Side-chain replacements in a minibinder against NusG

The target was the transcription termination/antitermination protein NusG from unclassified Adlercreutzia.

Target sequence: MPRWYVIQVGAGRDDIVLERVRRRAAELAEAGEVAPQALARVFSPRYETQAKVKGEYRLVRRRLTPGYLVAASSRPQDLERVCRTAGEFARLLRNEEGFTPLSDDEAAWMAAFTKEGRRAVPMSTAVKEGDEVVVTEGPLLGCAFPVKRIDRHRSTAWLEVTICGRAKEVPVGLRVVARRDGDRRSDS

Starting binder sequence: MSREAREEVLVRLILRASNGRKRVVYFRIPGYRDENGRLRYDWGNPRLKRVYERYFRRFEREAR

Folding the sequences together gives this model.
Amino acid sequence: MPRWYVIQVGAGRDDIVLERVRRRAAELAEAGEVAPQALARVFSPRYETQAKVKGEYRLVRRRLTPGYLVAASSRPQDLERVCRTAGEFARLLRNEEGFTPLSDDEAAWMAAFTKEGRRAVPMSTAVKEGDEVVVTEGPLLGCAFPVKRIDRHRSTAWLEVTICGRAKEVPVGLRVVARRDGDRRSDS
Amino acid sequence: MSREAREEVLVRLILRASNGRKRVVYFRIPGYRDENGRLRYDWGNPRLKRVYERYFRRFEREAR
């Protein structure tokens, strides 16, 4: 069963390194030096959010984990070889015991909502009731990552993701609307 | 502004209705730093129970 791994890349080089890693994996598989298909699912995760542009909100996609790629693989040694020989800085993250995969819950969440890189994590929807935020729809109903903070102004929830034993905050989209039944004008 | 000098903890409550539907409620409660500098909160804070009961009762009614 494949597990999910994190590949550190240079800041701002996510797309360049992703293409290099994919190309290198294909080269090594064609040469018979790594298993084909075991390395096919490397991607740069993205999320959907709203951005205000000249007074209008538009749906946009942004990187979920800038500076990191995600890979599903059953052969982390082959994946490491691909990264090491890609000709760009790409490091498969490891600890002293070996390459460090995401937990099963974290990997399932990532796979379910990004379709292994084919789509972005969609926005969740929540209702604000006083100072309480009630999530009713979307990925935050089943999120394996803790939510550290919610920024309603920017339509963002910040998840805590641990990479190499260090906590990092990554954003996902969260649309917060006013409570409908109790929504009197004094309530807004 | 000075009334919010103490740190807050974002609490996540997961509500599951008898029909399997979910809701997740986020809200803040006051926290404190322990002797090791870790941010903690009082599990006995009455707001935890009030928020749970408010939304659980509503959510269960909607699920029936």

All structures and binding effects described here were computed, not measured in the laboratory.

Step 1. R3K/R12Q/R33Y/R58Q was predicted to strengthen binding and became the baseline. In the binder's third strand, Y33 packed against target K148, where arginine had made no lasting contact. In its helix, Q58 gave up a salt bridge to target E129, escaped the like charge of R179, and hydrogen-bonded and packed with R185. In its first strand, Q12 only grazed target C143, losing arginine's hydrogen bonds to the C143 and F145 backbone. Loop position 3 stayed out of contact. Less positive charge near basic target residues may have helped, but no replacement could be credited individually.

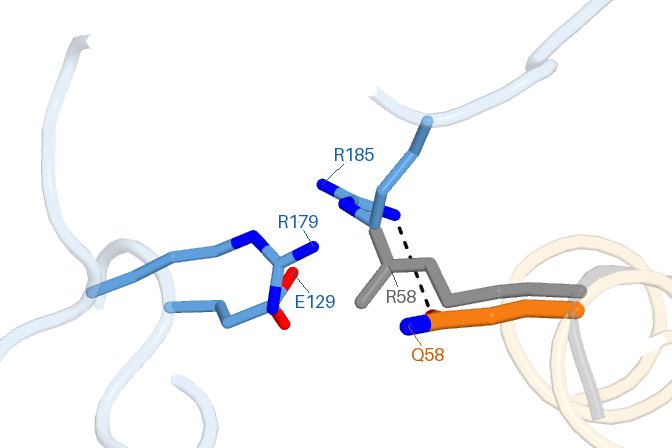
R58Q with target E129, R179 and R185, showing the old side chain in gray, the new one in orange and target residues in blue. Dashes in these pictures mark polar contacts in a single prediction; the discussion ignores those that don't recur across predictions.

Step 2. L10K was predicted to weaken binding severely and was discarded. From the binder's first strand, leucine had packed against target V147, K148, R149 and I150; the lysine variant could not be placed reliably. A positive charge was probably ill suited to this surface of hydrophobic and basic residues.

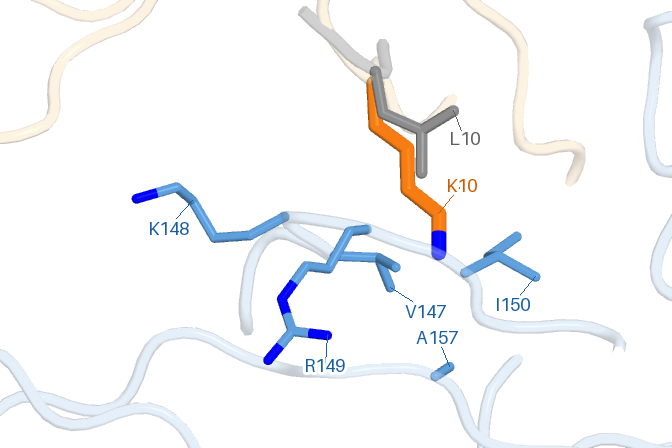
L10K laid onto the baseline pose, with target V147, K148, R149, I150 and A157.

Step 3. L10W was predicted to be neutral, so leucine stayed. Tryptophan kept contact with target R149 and I150 and reached V133 in place of V147 and K148. The site apparently accepted a larger hydrophobic side chain without rewarding it.

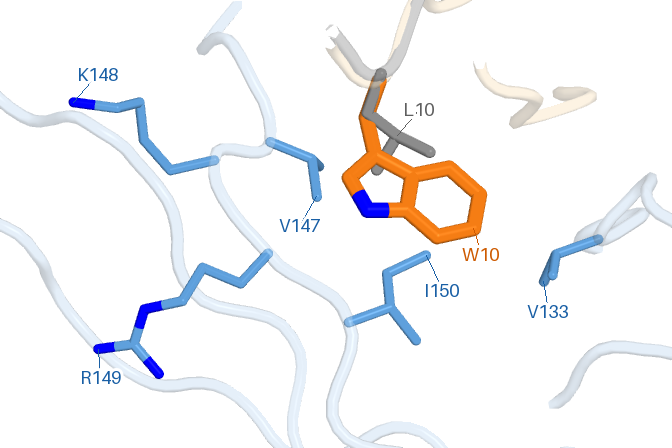
L10W with target V133, V147, K148, R149 and I150.

Step 4. R47N was predicted to diminish binding and was dropped. Arginine in the binder's helix had formed salt bridges with target D131 and E132, whereas the short, uncharged asparagine made no persistent contact. Binder R50 picked up a salt bridge to E132, but this apparently did not compensate.

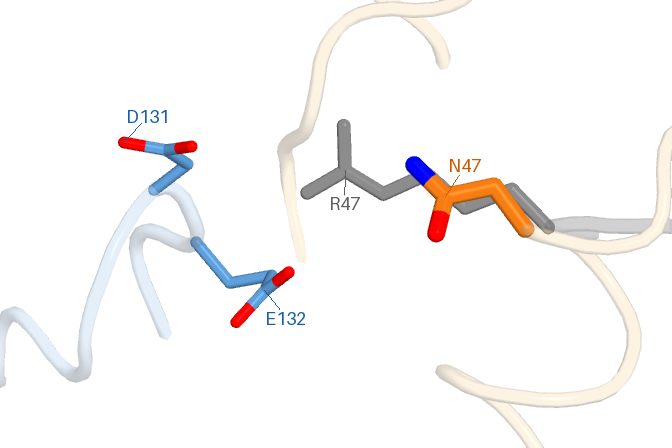
R47N with target D131 and E132.

Step 5. R57S was predicted to leave binding essentially unchanged and was not adopted. Neither residue at this position in the binder's helix engaged the target consistently, which probably explained the tolerance.

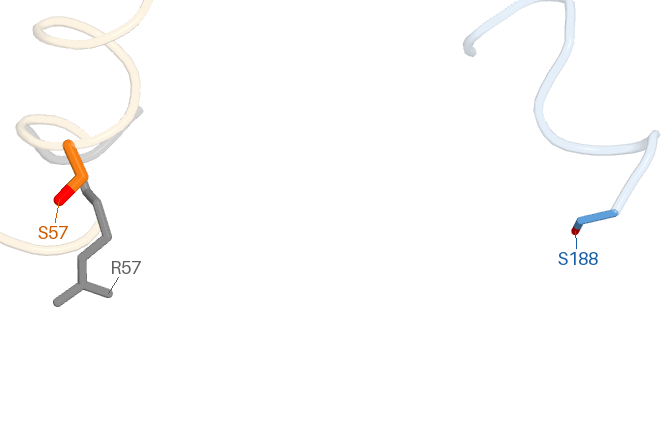
R57S with target S188.

Step 6. K22W was predicted to be strongly deleterious and was rejected. Lysine in the binder's second strand had only brushed target L141 and G142, yet the variant had no dependable binding arrangement. Such light contacts did not explain so large an effect.

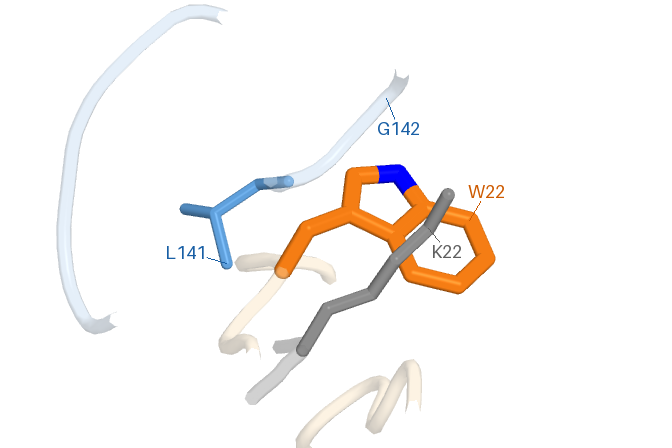
K22W laid onto the baseline pose, with target L141 and G142.

Step 7. R16V was predicted to be neutral, and the baseline stood. This position in the binder's first strand had no regular target partner before or after, so its charge seemed to matter little.

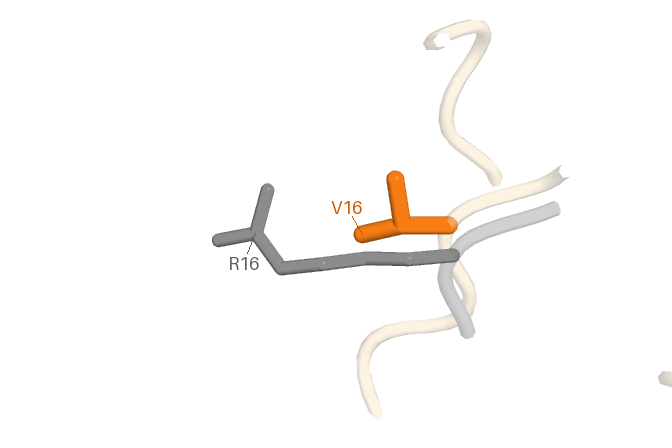
R16V, with no target residue near enough to be drawn.

Step 8. The L10A/Y33F/V51I/Q58H variant was predicted to bind far more weakly and was set aside. No credible complex emerged. In the baseline, binder L10 had packed on target residues V147 to I150, Y33 on K148 and Q58 on R185, while V51 in the helix had grazed E132. Alanine may have been too small to cover the hydrophobic site, but the replacements were not separated.

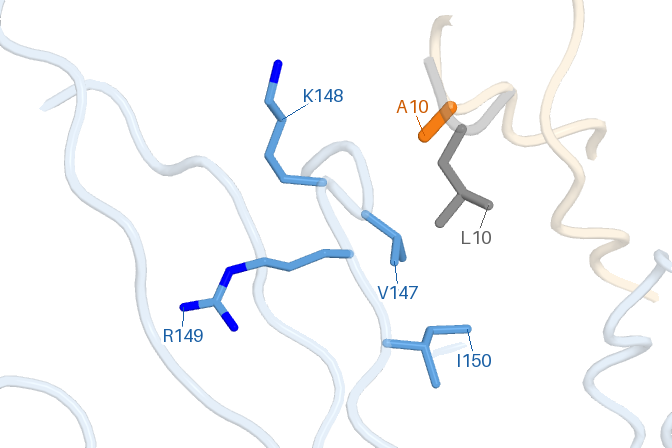
L10A with target V147, K148, R149 and I150.

Step 9. F27V was predicted to boost binding and was carried forward. In the binder's second strand, phenylalanine had packed against target E132, which valine scarcely reached. Binder V25 and V51 now packed on E132, and Y33 on target E160. Meanwhile binder L10, Y26 and R47 lost their contacts with target K148, I150 and D131, respectively. Removing the ring may have let neighboring residues settle around E132, although these mixed changes left the cause uncertain.

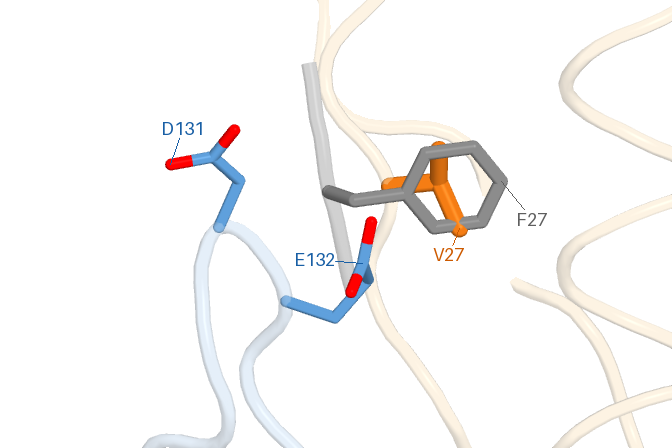
F27V with target D131 and E132.

Step 10. N36R was predicted to have no appreciable effect on binding and was not kept. Asparagine in this binder loop had been out of contact, and arginine only skimmed target T162. Binder Y33 gained packing on target P146 without evident benefit.

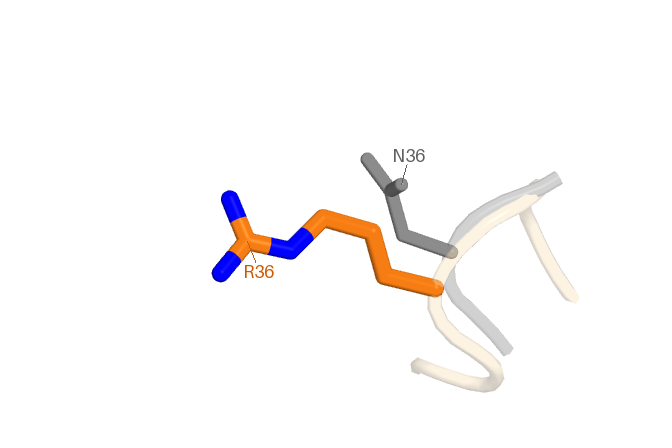
N36R, with no target residue near enough to be drawn.

Step 11. Q58A was predicted to be neutral, and glutamine was retained. In this baseline, binder Q58 merely grazed target E129, and alanine made no lasting contact. The glutamine side chain therefore appeared to contribute little.

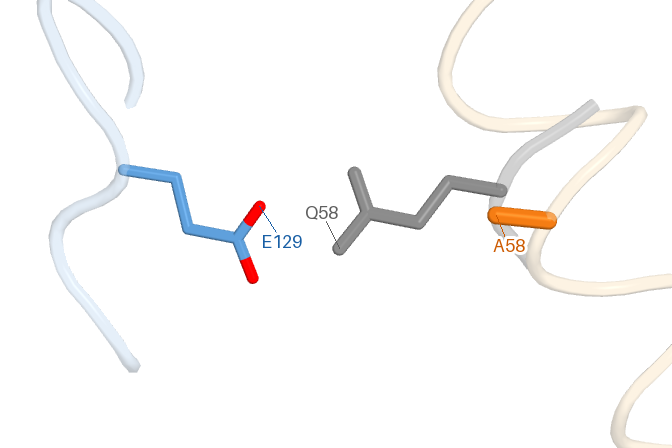
Q58A with target E129.

Step 12. L10K/L39F/R47Y/Q58T was predicted to diminish binding sharply and was discarded. The variant could not be positioned with confidence. It lacked both the leucine that had packed on target R149 and I150 and the arginine that had paired with E132. Binder L39, in the fourth strand, and Q58 had only lightly touched target P146 and E129, respectively. L10K alone had been very damaging in step 2 and may have sufficed here.

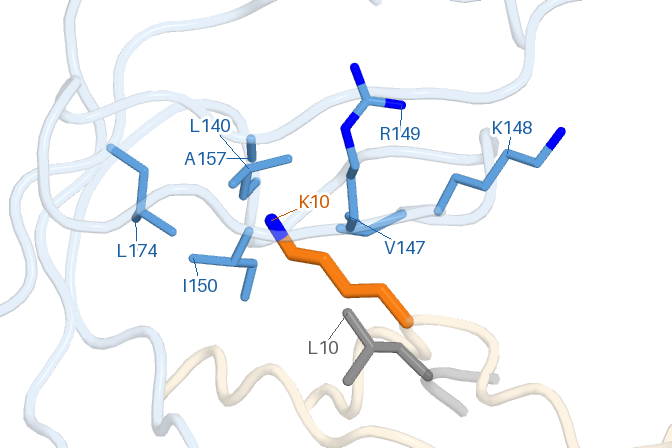
L10K laid onto the baseline pose, with target L140, V147, K148, R149, I150, A157 and L174.

Step 13. K22N was predicted to weaken binding greatly, so lysine stayed. In this baseline, binder K22 hydrogen-bonded to the backbone of target L141; the asparagine variant yielded no trustworthy complex. Since tryptophan had also fared badly, the position may need lysine's flexible reach or positive charge, though its sparse contacts left this unresolved.

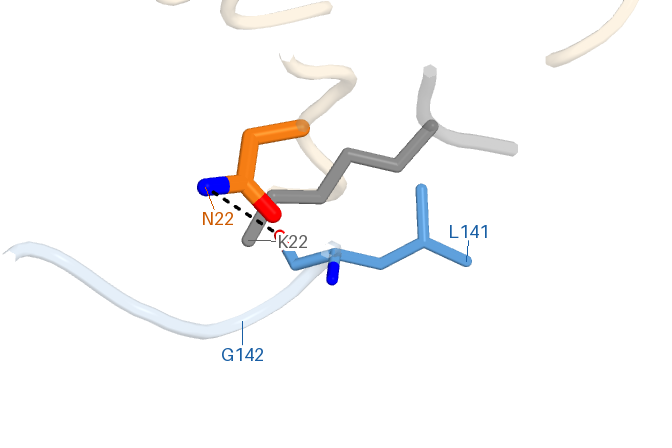
K22N with target L141 and G142.

Step 14. R16V/Y26F/V51A/Y55Q was predicted to be highly deleterious and was not carried forward. No reliable placement was found. In the binder's helix, Y55 had packed on target E129, E132 and V134 and hydrogen-bonded to E132 and the E129 backbone, while V51 had packed on E132. Binder Y26, in the second strand, had paired with the backbone of target V133 and packed on V135 and V147. R16V alone had been neutral earlier. Loss of the helix contacts was a plausible cause, but a role for Y26F could not be excluded.

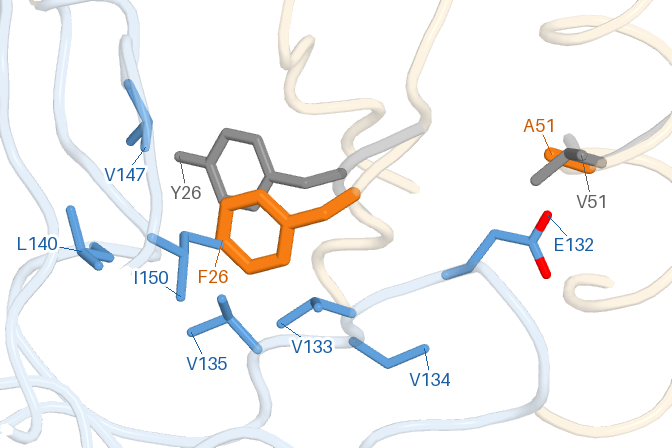
Y26F and V51A laid onto the baseline pose, with target E132, V133, V134, V135, L140, V147 and I150.

Step 15. The Y26L variant was predicted to bind more tightly and became the baseline. Leucine preserved the backbone hydrogen bond to target V133 and the packing on V135 and V147, and added packing on V133 and I150. Binder Q12 also gained hydrogen bonds to the backbone of target F145 and V147, and packed on P146. The branched, nonpolar side chain probably fitted this hydrophobic patch better than tyrosine's flat ring and hydroxyl.

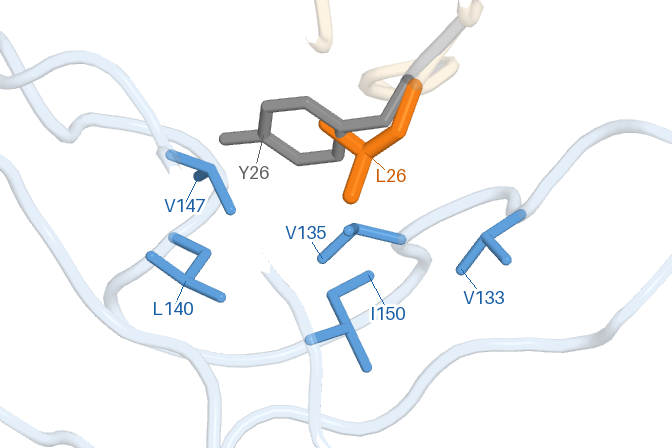
Y26L with target V133, V135, L140, V147 and I150.

The best design combined R3K/R12Q/Y26L/F27V/R33Y/R58Q. It had a confidently modelled interface and was predicted to bind far more tightly than the starting design.

Final binder sequence: MSKEAREEVLVQLILRASNGRKRVVLVRIPGYYDENGRLRYDWGNPRLKRVYERYFRQFEREAR

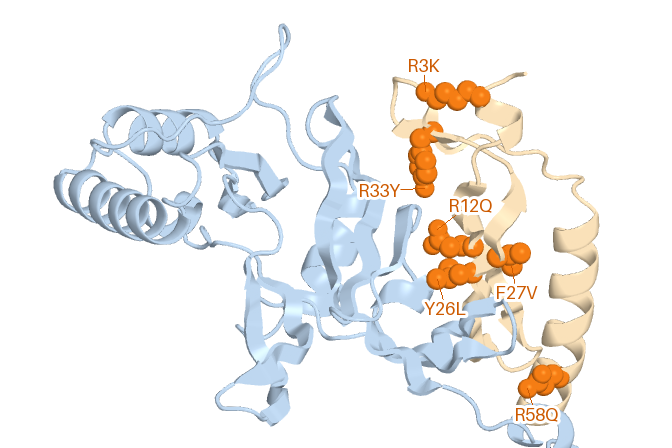
The final complex, with the target in pale blue, the binder in pale orange and side chains that differ from the start as orange spheres.

Overall, the predictions favored a binder strand paired through the backbone of V24 and L26 with target V135 and V133. The hydrophobic patch around target V133, V135, V147 and I150 favored nonpolar side chains: leucine over tyrosine at binder position 26, and leucine or tryptophan at 10. Beside target E132, the predictions favored a long, positive side chain at binder position 47 and valine over phenylalanine at 27. Binder V25, V51, R54 and Y55 also engaged E132, while Q12 and Y33 covered the target stretch from F145 to K148, although none of these was tested alone. Binder positions 16, 36, 57 and 58 tolerated the single replacements tried. The predictions argued against lysine at position 10, asparagine at 47, and exchanging K22 for tryptophan or asparagine, despite its slight contact with the target.